A protein surface that sets charged groups beside nonpolar ones asks a binder to cover hydrocarbon without leaving polar atoms deprived of both water and partners. The site considered here, on a ubiquitin-like domain-containing protein from Clostridium, posed that problem to a nanobody. All structures and binding effects described were computed, and none was measured.

Target sequence: MNKVNNIIVTVRIKDKNRQADFDLPLDESLENVMNIVYPSLLQVNSVEEEMLKNKQFYINGKGLDKASTLRDNAIWDGSILEIY

Starting nanobody, numbered sequentially along its chain: QLQLQESGPGLVKPSETLSLTCTVSGGSIIVPGVYWGWIRQPPGKGLEWIGHIDYRGNTEYNPSLENRVTISVDTSKNQFSLKLSSVTAADTAVYYCARRTLLRKGGLKVRSIYRGQGTLVTVSS

A model of the two together, with the target as the first chain:
């Protein structure tokens, strides 16, 4: 069996009512992953690092450390990651 | 506006072939760098990638399923399809067709996924 390296997560920007599904790497930091995902959801090429720095990431109401990975937080396929 | 719609039988008997079609509207299936794929979610479980195809017919399949899966594309109908042979009750799931686009920044790659509505396929006698 192959090692699981990616999962499918729904990412939602709560205050902008935007979401999409992404195939995300389990072992990259949330900060690095969101530098790609967040601009994609806003339909822009990039965002300022300071803008993303002020955002909070949540799954099931639990805040996530931006330096952690999805594997660190035991995130499963089909989870909804919210950005406030 | 791009829409993906799954169609096919909702009930399939064990040992037979599950067959689904995805119709793409609001955009062309002929898009370089885009992959058209199938994902499923068994009851109470996570999403599982089945495989994908580009408009030229190049396929990639989940290794755990590859001996039972065929994905095809028909560009003249703006459609792609899934055949999964020798089904068992374990193949009962909601099946989604999807468009996958590669996103990259600084060496990191992420794939965005645009899914259809999904269709339940039950494998039962």
């Amino acid at each position: 069996m192959n090692k699981v390296n990616n999962i499918i997560v729904t990412v939602r920007i709560k205050d902008k009512n935007r979401q999409a599904d992404f195939d995300l790497p389990l072992d990259e930091s949330l900060e690095n992953v969101m530098n790609i995902v967040y601009p994609s959801l806003l339909q822009v090429n990039s965002v300022e690092e300071e803008m993303l720095k002020n955002k909070q990431f949540y799954i099931n109401g639990k805040g996530l450390d931006k330096a952690s990975t999805l594997r660190d937080n035991a995130i499963w396929d089909g989870s909804i990651l919210e950005i406030y | 506006q791009l829409q993906l719609q799954e169609s096919g039988p909702g009930l399939v008997k064990p040992s037979e072939t599950l067959s689904l079609t995805c119709t793409v509207s609001g955009g062309s299936i002929i898009v370089p760098g885009v992959y058209w794929g199938w994902i499923r979610q068994p009851p109470g479980k996570g999403l599982e990638w089945i495989g994908h195809i580009d408009y030229r017919g190049n396929t990639e399949y989940n290794p755990s399923l590859e001996n039972r899966v065929t994905i095809s594309v028909d560009t003249s109908k703006n459609q792609f399809s899934l055949k999964l042979s020798s089904v068992t009750a374990a193949d009962t799931a909601v099946y989604y067709c999807a468009r996958r686009t590669l996103l990259r920044k600084g060496g990191l790659k992420v794939r965005s996924i645009y899914r259809g509505q999904g269709t339940l396929v039950t494998v039962s006698s």

In the starting model, the binder's CDR3 loop lay along a target strand, with Arg111 and Ile113 making backbone hydrogen bonds to target Asp23 and Asp21, respectively. Binder Arg100 and Arg115 formed salt bridges with the same aspartates. Binder Leu103, Lys105, Leu108 and Val110 gathered around Ile36 on a target helix, while framework Ile39 and Leu47 met target Ile8. Each variant was made from, and compared with, the best design so far, called the parent sequence.

For p.Lys105Ile, predicted binding to the target was lower. Lysine had rested against target Ile36, and although isoleucine is more hydrophobic, the variant could not be placed reliably. Lysine's reach or charge may have mattered.

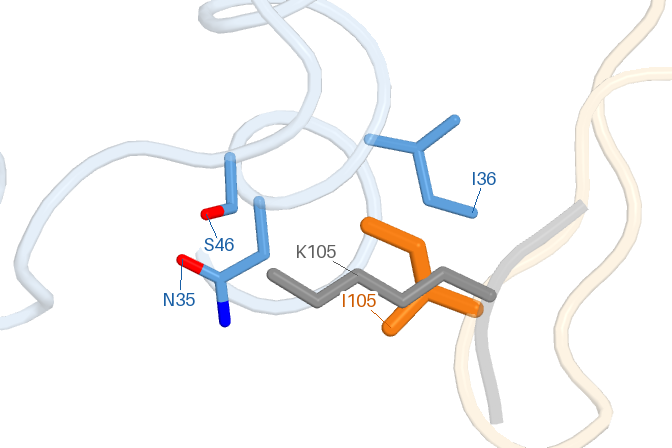
The p.Lys105Ile site with target Asn35, Ile36 and Ser46, showing the old side chain in gray, the new in orange and target residues in blue. The close-ups each come from a single predicted structure, whose polar contacts are dashed; only those that persist from model to model count as bonds in the text.

The p.Leu108His/p.Ile113Tyr variant's modelled engagement with the target faded. Binder Leu108 had touched target Glu28, Asn32, Val33 and Ile36, and binder Ile113 had touched target Ile8, Asp21 and Asp23. Both aliphatic side chains became polar rings, and with no dependable structure, their effects could not be separated.

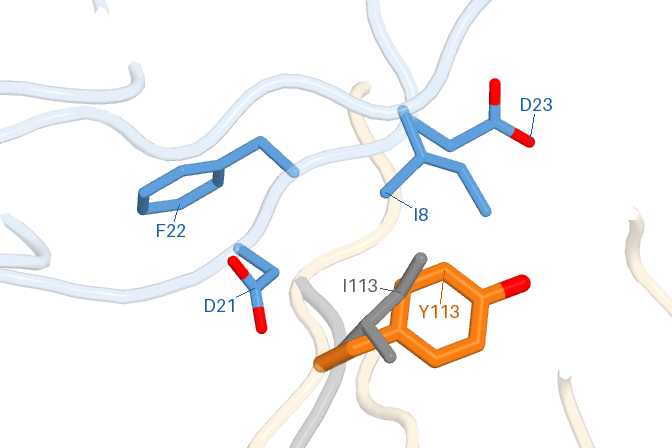
The p.Ile113Tyr site with target Ile8, Asp21, Phe22 and Asp23.

For p.Leu108Lys, binding was expected to be weaker than the parent sequence's. The new contacts were uncertain, but a charge was plausibly costly where leucine had covered the nonpolar target residues Val33 and Ile36.

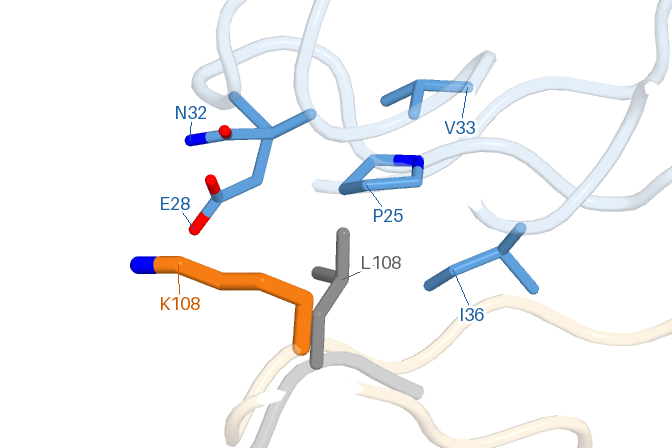
Mutation p.Leu108Lys beside target Glu28, Asn32, Val33 and Ile36.

The p.Leu103Phe variant was predicted to bind less tightly than the parent sequence. Leucine's contact with target Ile36 may have offered too little room for a rigid ring, although no trustworthy arrangement emerged to confirm this.

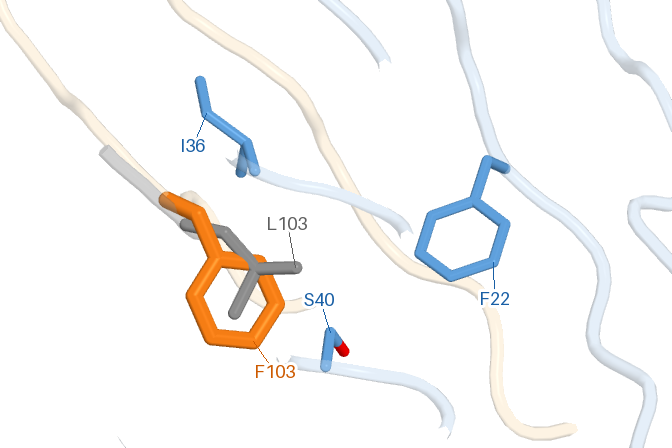
Mutation p.Leu103Phe with target Phe22, Ile36 and Ser40.

For p.Ile113His, computed binding was lower. Isoleucine had combined nonpolar contact with target Ile8 and backbone pairing with target Asp21. Histidine's placement was unresolved, but its flat, polar ring probably suited that spot less well.

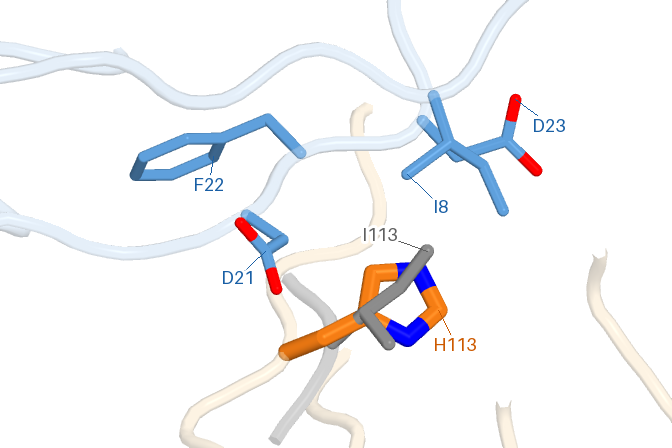
Mutation p.Ile113His among target Ile8, Asp21, Phe22 and Asp23.

The p.Leu108Ile variant's predicted engagement intensified, and it became the parent sequence. Isoleucine kept the contacts with target Glu28, Asn32 and Ile36 but lost Val33, while binder Ile113 gained contact with target Phe22. Moving the side-chain branch closer to the backbone may have let the loop settle better against the strand.

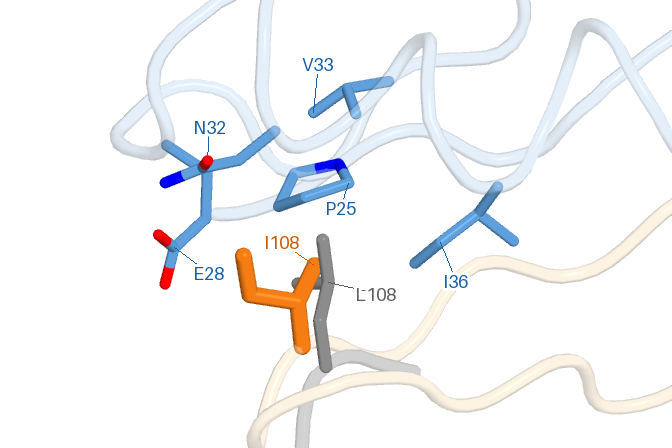
Mutation p.Leu108Ile beside target Glu28, Asn32, Val33 and Ile36.

For p.Arg104Thr, binding was expected to be on par with the parent sequence's. Both residues only grazed target Ile36, which probably explained the indifference to size and charge. The mutation was not retained.

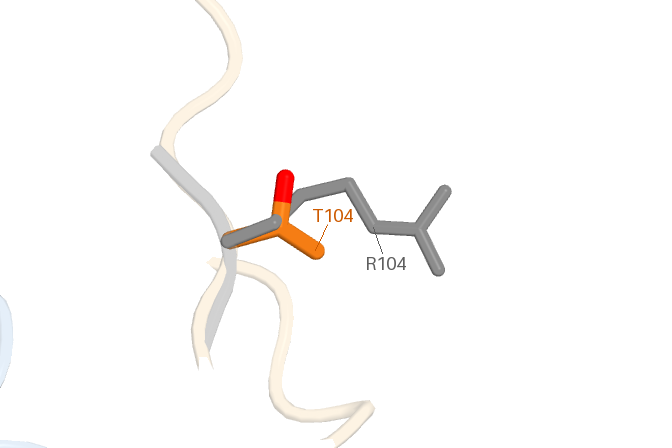
Mutation p.Arg104Thr, with no target residue near enough to be drawn.

The p.Leu103Asp/p.Val110Trp variant was predicted to bind far less tightly than the parent sequence. Leucine had met target Ile36, and valine had nestled against target Phe22, Leu24 and Ile36. No reliable complex was obtained. A carboxylate beside hydrocarbon, a bulky indole in valine's place, or both could have been responsible.

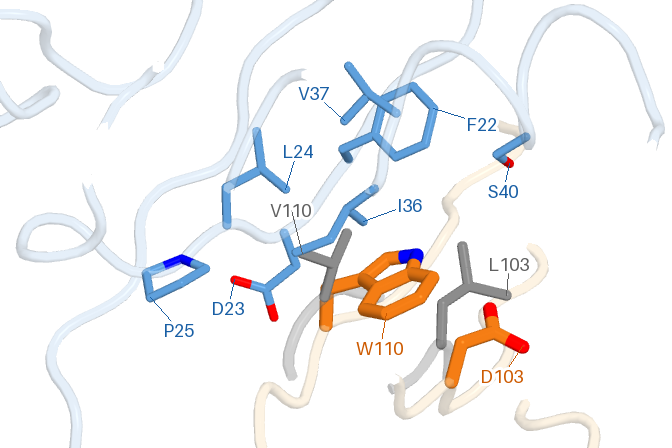
Mutations p.Leu103Asp/p.Val110Trp with target Phe22, Leu24, Ile36 and Ser40.

For p.Val110Ile, modelled binding was lower. Isoleucine kept valine's partners and also reached target Pro25, Val33 and Val37, while binder Leu103 gained target Phe22. These added contacts did not explain the loss, though the extra carbon may have crowded the site.

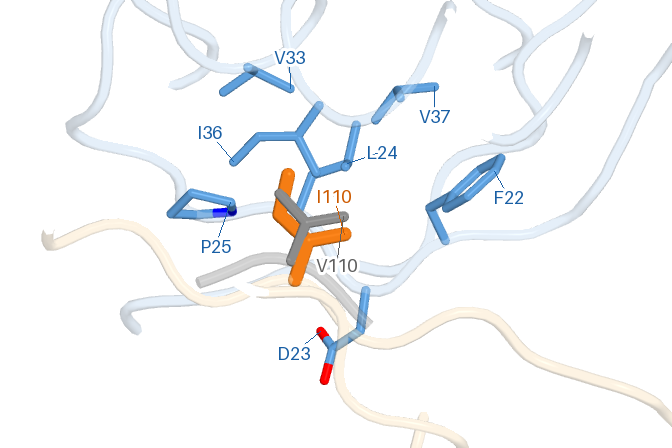
Mutation p.Val110Ile among target Phe22, Leu24, Pro25, Val33, Ile36 and Val37.

The p.Ser112Tyr/p.Ile113Tyr variant's computed engagement faded sharply. Both original residues had touched target Phe22, with isoleucine also hydrogen bonded to the target strand. Adjacent large rings might have disturbed that pairing, but their positions remained uncertain.

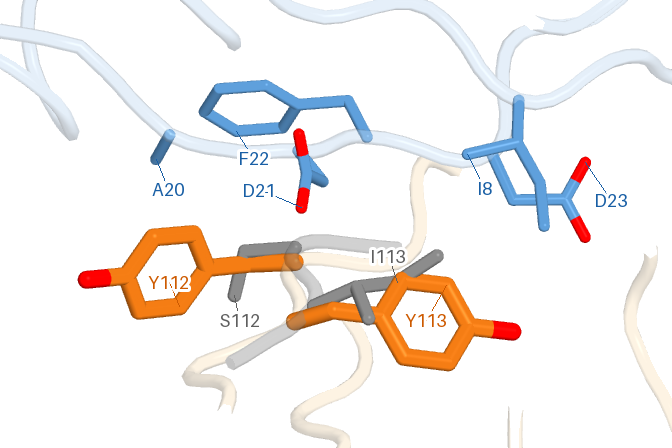
Mutations p.Ser112Tyr/p.Ile113Tyr with target Ile8, Ala20, Asp21, Phe22 and Asp23.

For p.Ile113Pro, binding was expected to be much weaker than the parent sequence's. Proline lacks an amide hydrogen and constrains the backbone, making it a poor substitute for a residue paired with target Asp21. Without a credible structure, disruption of that pairing remained an inference.

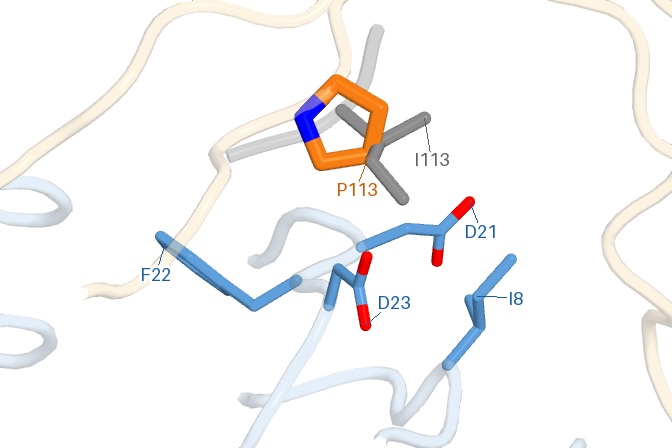
Mutation p.Ile113Pro beside target Ile8, Asp21, Phe22 and Asp23.

The p.Ser112Thr variant was predicted to bind about as tightly as the parent sequence. Threonine lay against target Phe22 as serine had, and its added methyl group apparently offered little. Serine stayed.

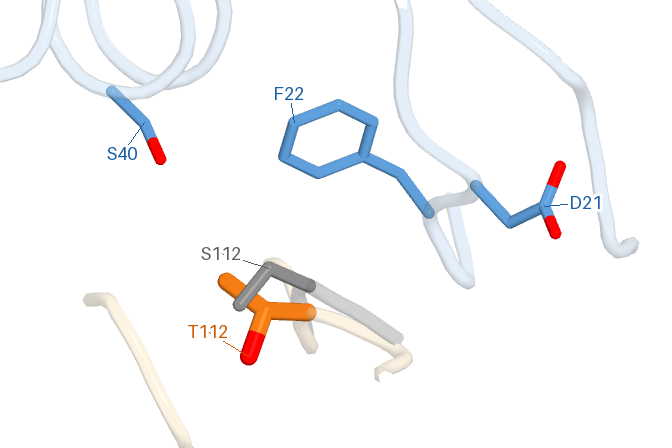
Mutation p.Ser112Thr with target Asp21, Phe22 and Ser40.

For p.Ile113Tyr alone, computed binding was far lower. Isoleucine's fit against target Ile8, Asp21, Phe22 and Asp23 gave way to an ill-defined complex. Tyrosine here was thus enough to cause a large loss without a second mutation, suggesting, as histidine had, that the site accommodated aromatic rings poorly.

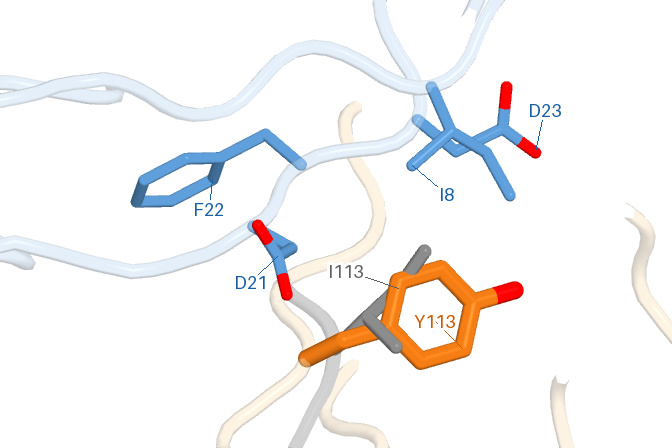
Mutation p.Ile113Tyr among target Ile8, Asp21, Phe22 and Asp23.

The p.Arg111His variant's modelled engagement intensified, and the mutation joined p.Leu108Ile in the parent sequence. Histidine made the same backbone hydrogen bond to target Asp23 as arginine, so the contacts left the improvement unexplained.

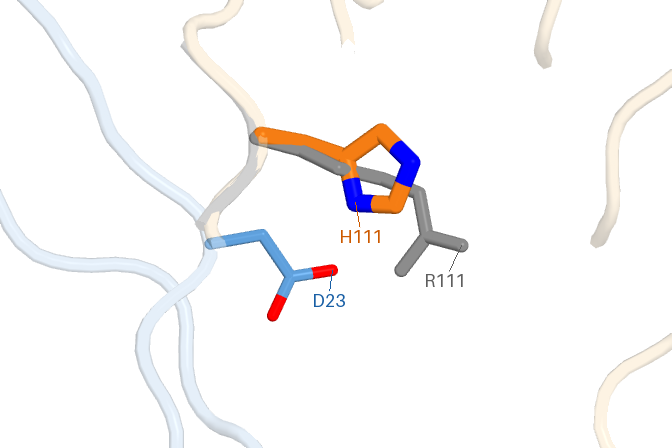
Mutation p.Arg111His beside target Asp23.

For p.His111Tyr/p.Ser112Glu, binding was expected to be stronger than the parent sequence's, and both mutations were carried forward. Tyrosine preserved the backbone bond to target Asp23 and also leaned against that residue. Glutamate kept serine's contact with target Phe22, reached target Ala20 and formed a hydrogen bond to target Ser40. The longer side chains appeared to extend the interface without disturbing the strand pairing, but neither could be credited separately.

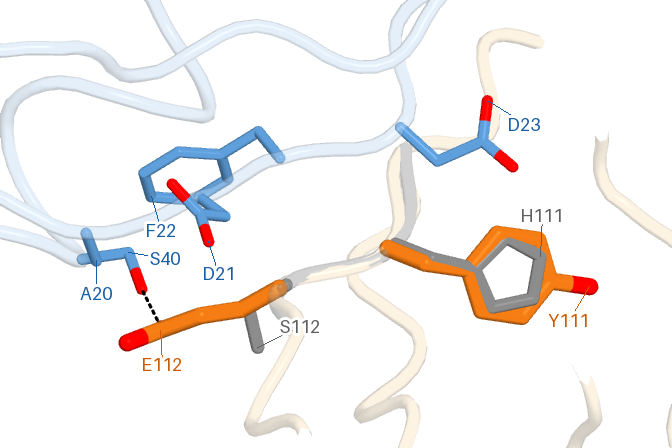
Mutations p.His111Tyr/p.Ser112Glu with target Ala20, Phe22, Asp23 and Ser40.

The p.Arg100His/p.Lys105Tyr variant was predicted to bind less tightly than this parent sequence. Histidine gave up arginine's salt bridge with target Asp23 and touched target Met1, as binder Trp49, Glu60 and Tyr111 now also did. Binder Tyr105 stayed against target Ile36 and added a hydrogen bond to target Asn35, while binder Ile113 lost target Phe22. The missing salt bridge may have outweighed the gains, although the two mutations were not tested apart.

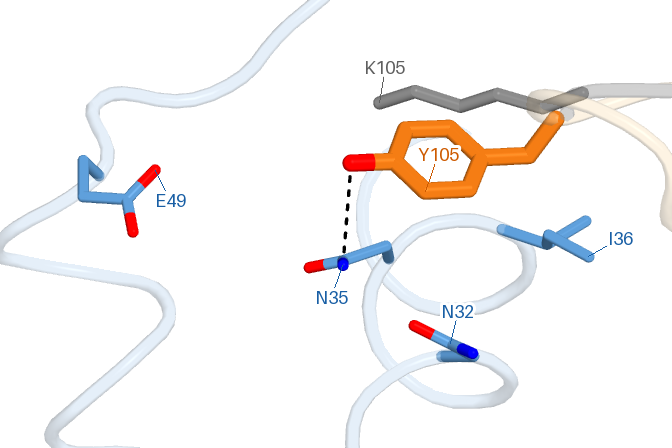
The p.Lys105Tyr site with target Asn32, Asn35, Ile36 and Glu49.

For p.Lys105Gly/p.Ile108Leu, predicted binding was far lower. Glycine kept little of lysine's contact with target Ile36, whereas leucine met the same partners as isoleucine. Elsewhere, binder Val110 exchanged target Leu24 for Pro25 and binder Glu112 lost target Ala20, although binder Leu103 gained target Phe22 and the backbone of binder Lys109 hydrogen bonded to target Asn6. Glycine may have loosened the loop, and leucine reversed an earlier favorable mutation, so both could have contributed.

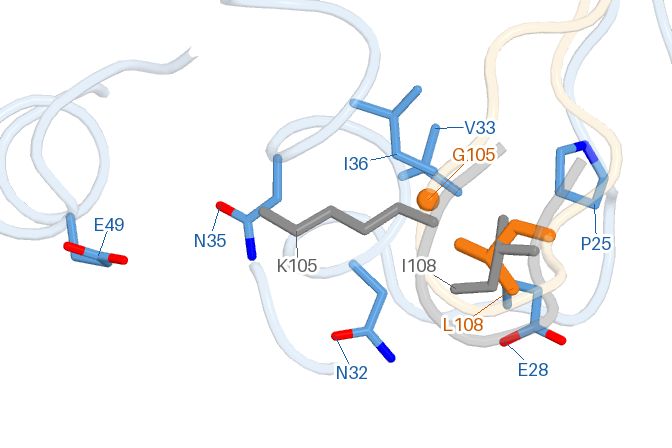
Mutations p.Lys105Gly/p.Ile108Leu with target Glu28, Asn32, Asn35 and Ile36.

The best design overall carried p.Leu108Ile/p.Arg111Tyr/p.Ser112Glu. Its interface was modelled with confidence, and its predicted binding was far better than the starting nanobody's.

Final sequence: QLQLQESGPGLVKPSETLSLTCTVSGGSIIVPGVYWGWIRQPPGKGLEWIGHIDYRGNTEYNPSLENRVTISVDTSKNQFSLKLSSVTAADTAVYYCARRTLLRKGGIKVYEIYRGQGTLVTVSS

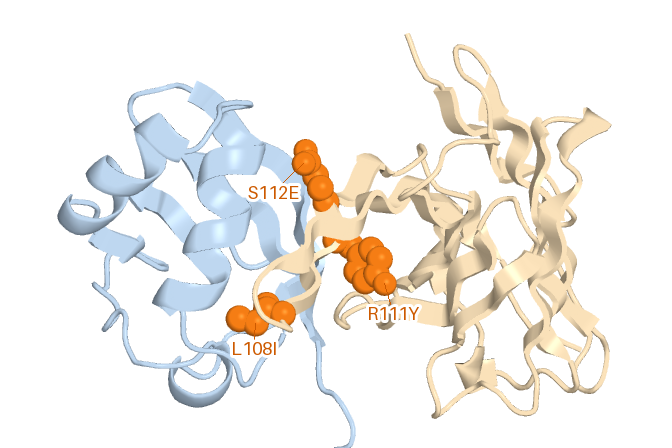
The whole final complex, with the target in pale blue, the binder in pale orange and the side chains of p.Leu108Ile/p.Arg111Tyr/p.Ser112Glu as orange spheres.

Taken together, the predictions favored a binder whose backbone at positions 111 and 113 paired with target Asp23 and Asp21, with binder Arg100 and Arg115 answering those charges. Around this pairing they favored compact, β-branched aliphatic side chains on the binder: Ile108 against the target helix, Val110 among target Phe22, Leu24 and Ile36, and Ile113 beside target Ile8. Binder Leu103 and Lys105 were best left against target Ile36, and binder Tyr111 and Glu112 were favored as a pair, the glutamate reaching target Ser40. The framework contacts of Ile39, Leu47 and Arg115 persisted but were never varied.

The predictions disfavored aromatic rings or proline at binder position 113, lysine at 108, added bulk at 103 or 110, and isoleucine at 105. Variants that sacrificed the Arg100 salt bridge or the Lys105 side chain also fared worse, though each carried a second mutation. Touching more of this target did not by itself improve predicted binding, and at the nonpolar positions the shape of a side chain appeared to count for more than its size.